The starting design is a minibinder of 65 residues that lays two helices against its target, a DUF1642 domain-containing protein from Halanaerobiales. Every structure and binding outcome described here is a computed prediction, and none has been measured.

Target sequence: MKAKVNLEDVIEAITLSMREVKYYYSKKTGAIFMITDYELMEAEGDPDINKFPEWQQENIKAAIDILSTFDYIKLPEDYEIDDYEIMESFCYSIEDNNLRNIMCKAIQGRGAFSRFKDKIYQYDIADEWYDYQDQKYREIAIEWCEKHEIEYVDNKH

Starting binder: MEKSPRLKRLERLRDQAAQLIPELEEYMAENPDLDGEAADDADRIYNKLVDVYNAAVAMIEERLS

Modelled complex:
């Protein structure tokens, strides 16, 4: 039996995903831990926890527990999130034909993400993009919960 | 006023992203002939770091307002 998770916490972890950090869900408590690659490396080495700053000691303890038990499930990592597909589908969703063509061309070839970013500010559609991206990350969060048979609460507060 | 665990995580993430962004910029500057999958990865990672930084800053500001 897995503890319920707060869906907004899963969405936040996906939104704030980056290469150097991992996110872990506790099956026992439903809590989500952000653990850096450094903290995981230290936890593997049987660390003296007292040598770490007080704010980091809790993370090191969690990392040790993560490495030594089967009580945790990893959230989607940065490389598992298909940001290019999200960007591409946003571009195809644009109703104005001229803008859609501009945006679809902007994401072709080397430098796609950088050109896309320049264009969404140039054409004043950045808010629309970030709303679209947030909705896609919510879908990924729900899919992850369902894949792992995790019940979730959807508190918008 | 005591900072929540969530606020502490956001500040930590903001600071990590802020540290990594110039390191990646330097990497790309030192490797101007980067191409193929490596160039695509660097472009994606850089833009993601900037997005994470900006999102963390915005979430921090929301809690302090």
């Amino acid at each position: 039996m897995k503890a319920k998770v707060n869906l907004e916490d899963v969405i936040e972890a996906i939104t704030l995903s980056m290469r150097e950090v991992k996110y872990y869900y506790s099956k026992k408590t439903g809590a989500i831990f952000m653990i850096t690659d450094y903290e995981l490396m230290e936890a593997e080495g049987d660390p003296d926890i007292n040598k770490f700053p007080e704010w980091q000691q809790e993370n090191i303890k969690a990392a040790i527990d993560i490495l030594s038990t089967f009580d945790y499930i990893k959230l989607p990592e940065d490389y598992e999130i298909d940001d290019y597909e999200i960007m591409e589908s946003f571009c195809y969703s644009i109703e104005d034909n001229n803008l859609r063509n501009i945006m679809c061309k902007a994401i072709q070839g080397r430098g796609a993400f950088s050109r896309f970013k320049d264009k969404i500010y140039q054409y004043d559609i950045a808010d629309e993009w970030y709303d679209y991206q947030d909705q896609k990350y919510r879908e990924i969060a729900i899919e992850w919960c369902e894949k792992h048979e995790i019940e979730y609460v959807d508190n918008k507060h | 006023m005591e900072k929540s665990p969530r606020l502490k995580r956001l500040e930590r993430l903001r600071d990590q992203a802020a540290q990594l962004i110039p390191e990646l910029e330097e990497y790309m500057a030192e490797n101007p002939d980067l191409d193929g999958e490596a160039a695509d990865d660097a472009d994606r990672i850089y833009n993601k770091l900037v997005d994470v930084y900006n999102a963390a800053v915005a979430m921090i500001e929301e809690r302090l307002s």

On the binder's first helix, Arg6 and Arg12 pair with target Glu12 and Glu39, while Leu13 rests on target Leu16, Met18 and Met34. On the second helix, Asp43 and Asn47 meet the target around Phe113 and Ser114, and Arg44, Lys48 and Asp51 form salt bridges with target Asp78, Asp83 and Lys117. Further along, binder Leu49, Val52 and Met59 cover the nonpolar patch at target Leu16 and Met18.

When I45T is introduced into the starting design, predicted binding improves. Ile45, on the second helix, only leans against target Arg19, whereas threonine makes a hydrogen bond to it. A small polar side chain probably suits this charged neighbour better than a hydrocarbon. Nearby, binder Arg44 takes over the salt bridge to target Asp83 from Lys48, which gains a hydrogen bond to target Ser17. This mutant becomes the working design.

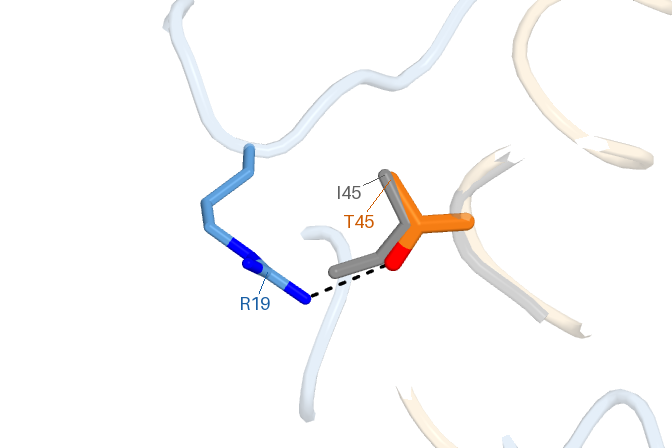
The I45T swap beside target Arg19, with the old side chain in gray, the new one in orange and the target residue in blue. In every panel, a dashed line is a polar contact in that particular model; only those that persist from model to model count as bonds in the text.

With K48T/D51L in place, the target is predicted to be engaged far more weakly than by the working design. Binder Lys48 had hydrogen bonds to target Ser17 and Tyr137, and Asp51 had polar partners in target Lys117 and Tyr130. The mutant cannot be placed reliably, perhaps because threonine lacks the reach and leucine the polarity for these contacts.

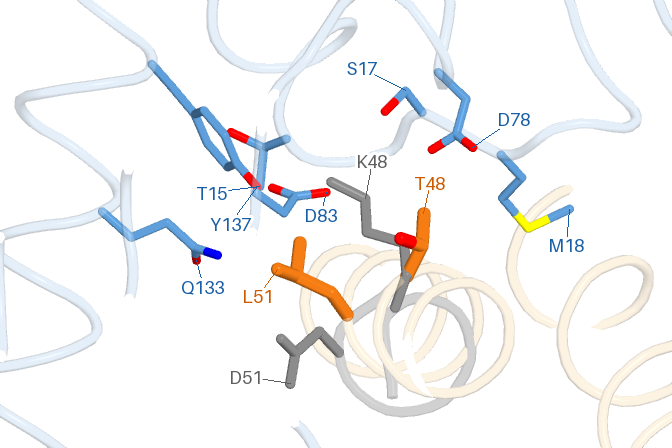
K48T/D51L laid onto the working design's pose, near target Ser17, Asp78, Asp83 and Tyr137.

Carrying D41E/L49F, the binder is expected to bind much less readily. Glu41 keeps the aspartate's salt bridge to target Arg19 but comes close to the like charge of target Asp78. Phe49 lies on target Leu16, where leucine lay on Met18. The binder shifts and loses the salt bridges of Arg6 and Arg12, and either repulsion or added bulk could be responsible.

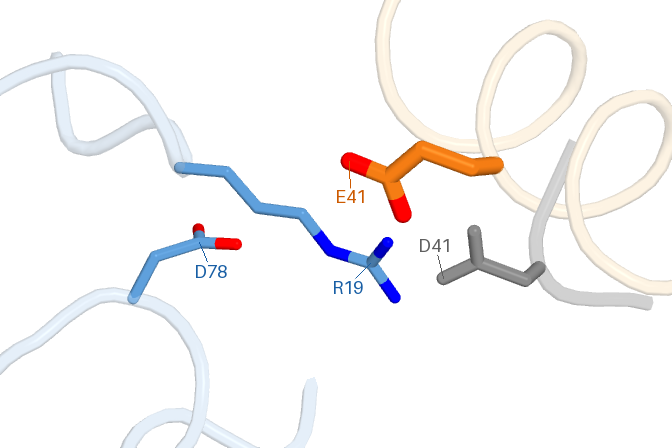
D41E with target Arg19 and Asp78.

M59H makes predicted binding far weaker. Binder Met59 lies against target Glu12 and Leu16. Histidine forms a hydrogen bond to the glutamate but gives up the leucine, which suggests that flexible, nonpolar cover is worth more here than a polar contact.

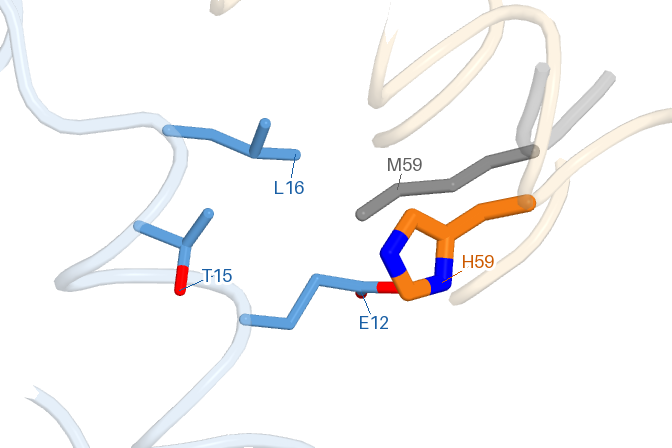
M59H with target Glu12, Thr15 and Leu16.

When D40Y/N47L enters the working design, computed binding declines. Binder Asp40 only grazes target Arg110, and the tyrosine replacing it reaches target Phe113. Leu47 touches target Ser114 and Lys117 but loses the asparagine's hydrogen bond to Ser114 and its contact with Phe113. That loss may outweigh the new aromatic contact, although the two swaps are not separated.

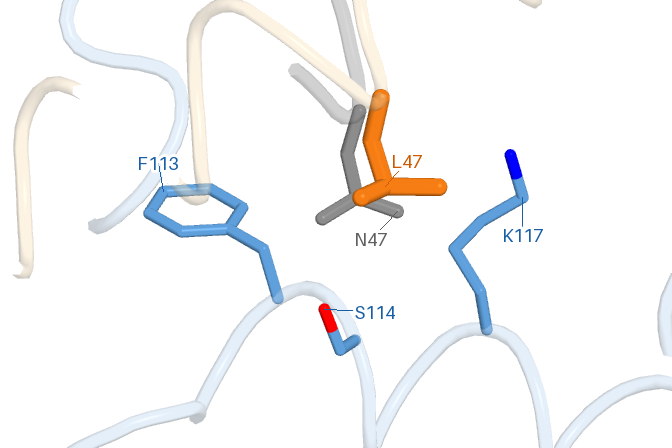
N47L with target Phe113, Ser114 and Lys117.

With R6T/V52I in place, the modelled binder holds the target less well than the working design does. Threonine cannot keep the salt bridge from binder Arg6 to target Glu12, though binder Arg63 forms one instead. Ile52 meets target Leu16 and Met18 as valine did, but nearby binder Lys48 trades its hydrogen bonds for salt bridges. Either swap could carry the cost.

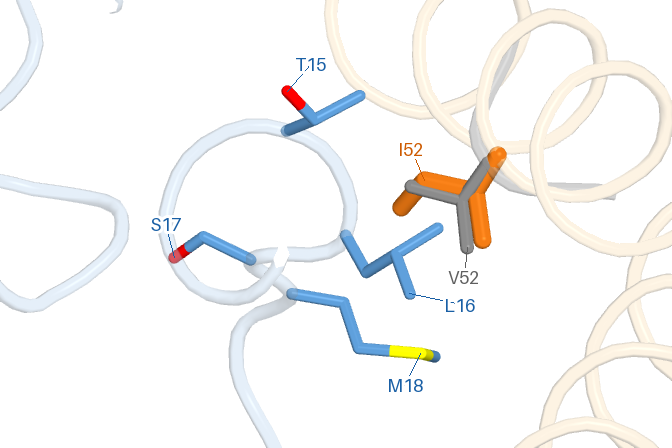
V52I with target Thr15, Leu16, Ser17 and Met18.

Bearing L13A/D41N, the binder is predicted to bind far less readily. It adopts a different pose, in which Ala13 meets target Glu12 in place of the nonpolar patch, and Asn41 meets target Tyr38 and Gln56 in place of Arg19. A large nonpolar side chain and a salt bridge disappear together, so this mutant cannot assign the loss to either.

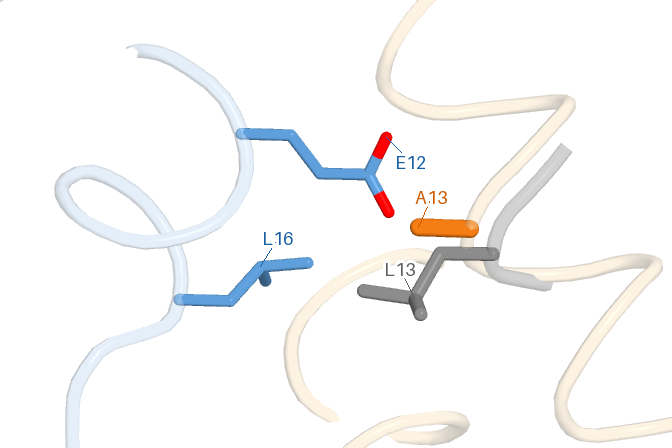
L13A near target Glu12 and Leu16, with the old binder laid onto the new pose.

R6P/R44L makes computed binding much weaker. Pro6 has no lasting contact where arginine paired with target Glu12, and proline can also disturb a helix. Leu44 still touches target Phe113 and Asp83 but cannot form the salt bridges to Asp78 and Asp83. Removing positive charge from both acidic sites is a plausible cause.

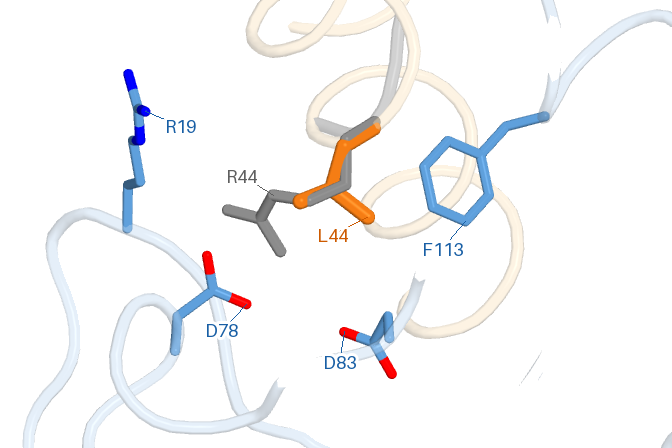
R44L with target Arg19, Asp78, Asp83 and Phe113.

When A39S is introduced, predicted binding holds steady. Binder Ala39 rests against target Arg110, and serine only brushes it. This contact seems to matter little, and the working design keeps its alanine.

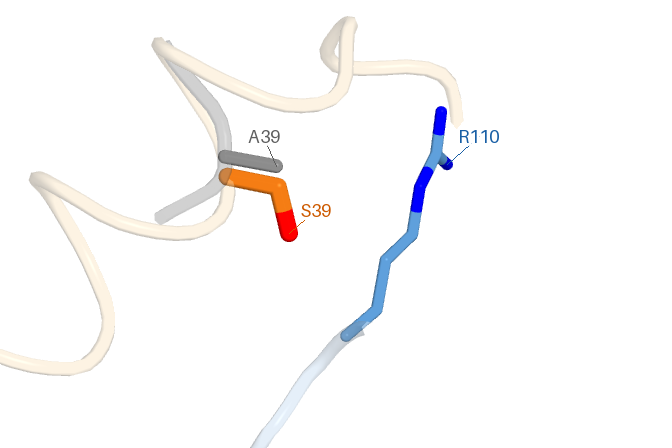
A39S with target Arg110.

With T45Y/V52A in place, predicted engagement falls below that of the working design. Tyr45 makes hydrogen bonds to target Glu20 and the backbone of target Arg19. Ala52, however, touches only target Leu16, where valine also reached Met18. Thinner cover of the nonpolar patch may cost more than the new polar contacts return, though the tyrosine's own effect is unknown.

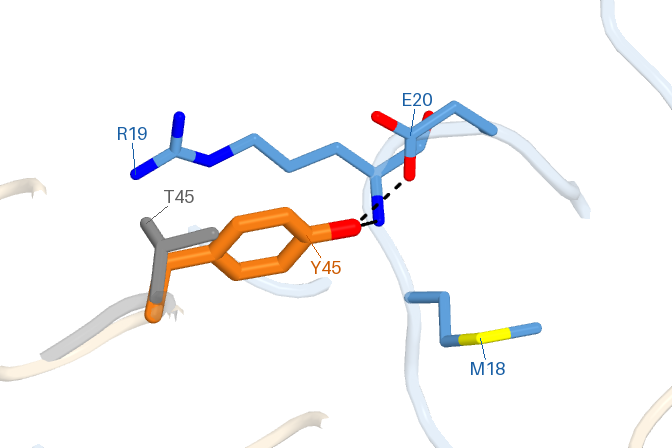
T45Y with target Met18, Arg19 and Glu20.

Given V52I alone, the binder is expected to bind less readily. Ile52 touches target Thr15 and Leu16 and leaves Met18, while binder Thr45 and Lys48 lose their hydrogen bonds to the target. One extra carbon appears sufficient to unsettle this face of the helix, and it may account for some of the decline with R6T/V52I.

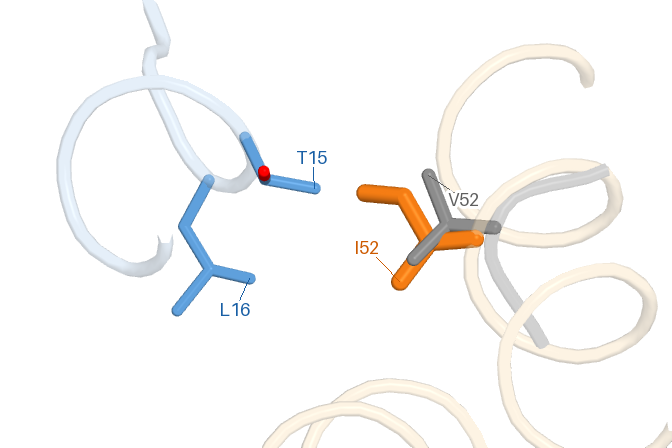
V52I near target Thr15 and Leu16, with the old binder laid onto the new pose.

K48H/M59R makes modelled binding far weaker. No dependable pose emerges, so only the old contacts offer clues. Histidine may be too short to reach target Ser17 and Tyr137 as Lys48 does, and arginine would bring a charge to the place where Met59 covers target Leu16.

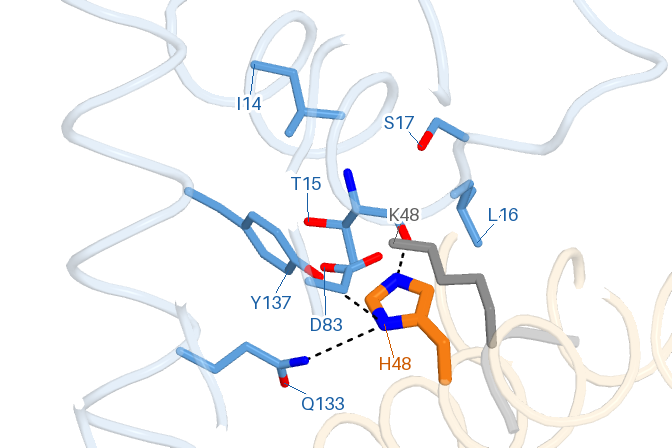
K48H among target residues including Ser17, Asp83, Gln133 and Tyr137.

When N47G is made in the working design, predicted binding declines. The glycine backbone forms a hydrogen bond with target Lys117, but the asparagine's contacts with target Phe113 and Ser114 are gone. Leucine here also lost the hydrogen bond to Ser114, which points to a role for the side-chain amide. Glycine may loosen the helix as well.

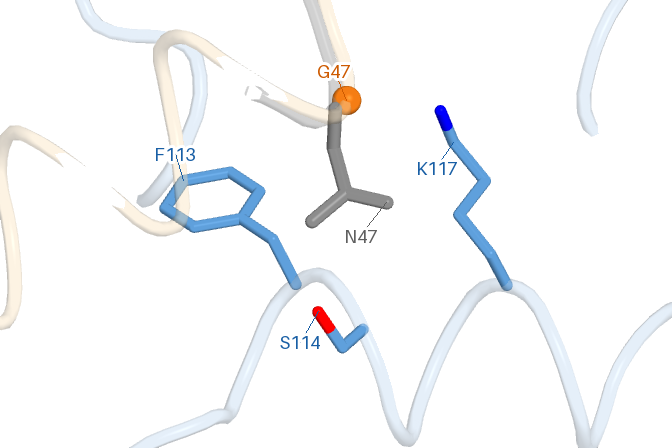
N47G with target Phe113, Ser114 and Lys117.

With T45Q/A56W in place, the computed hold on the target is far poorer than the working design's. Gln45 touches target Arg19 without threonine's hydrogen bond. Ala56 scarcely reaches target Leu16, whereas Trp56 lies on target Met18. The first helix rearranges its contacts, and binder Arg6 and Arg12 lose their salt bridges. The bulky ring may force this change, but the glutamine could contribute.

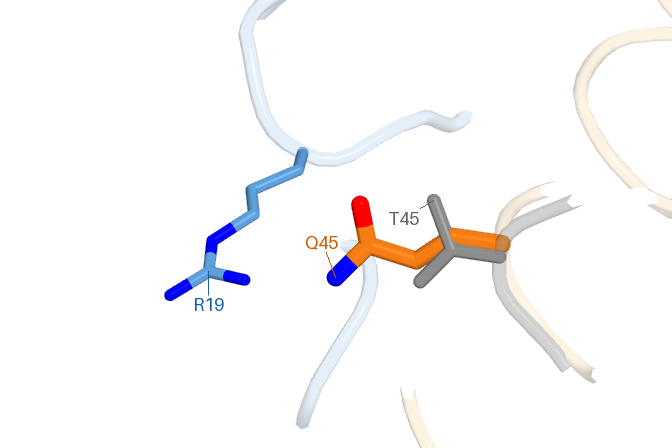
T45Q with target Arg19.

Carrying L20K, the binder is predicted to bind much less readily. Leu20, on the first helix, lies against target Glu20, so lysine might seem a natural partner, yet the mutant finds no trustworthy placement. That contact does not explain the result, although target Met18 is close and may favor a nonpolar neighbour.

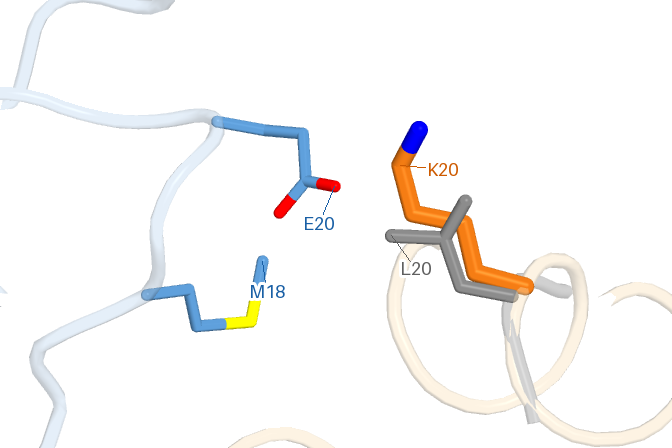
L20K laid onto the working design's pose, with target Met18 and Glu20.

L13A/Y53F makes predicted binding far stronger. Of the leucine's target partners, Ala13 retains only Leu16, but binder Arg9 gains packing and a backbone hydrogen bond at target Ile32, and binder Leu10 reaches target Glu12. The smaller residue may let the first helix settle differently. Neither Tyr53 nor Phe53 touches the target consistently, so any effect there is presumably indirect. Because L13A also appears in the much weaker L13A/D41N, alanine is no guarantee of a gain, and the credit stays with the pair. Both swaps are carried forward.

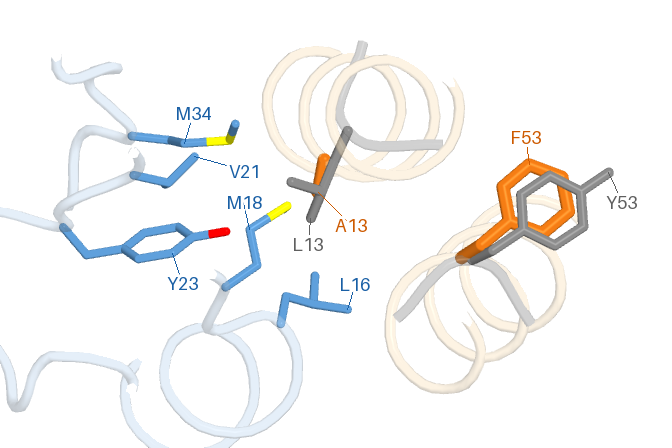
L13A/Y53F with target Leu16, Met18, Val21, Tyr23 and Met34.

The best design of the series is therefore L13A/I45T/Y53F. It has a confidently modelled interface and is predicted to bind far better than the start.

Final binder: MEKSPRLKRLERARDQAAQLIPELEEYMAENPDLDGEAADDADRTYNKLVDVFNAAVAMIEERLS

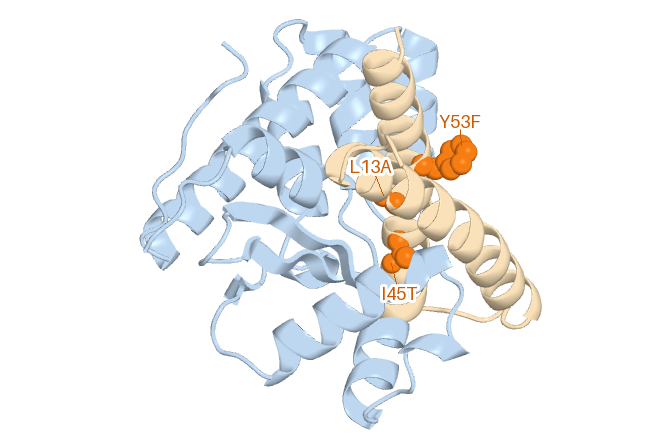
The whole final complex, with the target in pale blue, the binder in pale orange and the side chains of L13A/I45T/Y53F as orange spheres.

Against this target, the predictions favor closely fitted nonpolar cover over Leu16 and Met18, supplied by binder Leu20, Leu49, Val52 and Met59. Size appears to matter as well as polarity, since even isoleucine serves less well than valine at binder position 52. Alanine at binder position 13 is favored in company with phenylalanine at 53.

Around that patch, they favor matched polar groups. Binder Arg6, Arg9 and Arg12 meet target Glu12 and Glu39 and the backbone of the strand bearing Ile32 and Met34. Binder Arg44 and Lys48 face the acidic site at target Asp78 and Asp83, and binder Asp51 pairs with target Lys117. Binder Asn47 and Asp43 form hydrogen bonds around target Ser114, though the aspartate is never varied. Threonine is preferred to isoleucine at binder position 45, even though its hydrogen bond to target Arg19 does not persist in the final model, and position 39 accepts alanine or serine.

The clearest swaps to avoid are L20K and M59H, followed by N47G and V52I. With less certainty, because the evidence comes from paired swaps, the predictions also disfavor large rings at binder positions 49 and 56 and the removal of charge from positions 6, 41, 44, 48 and 51.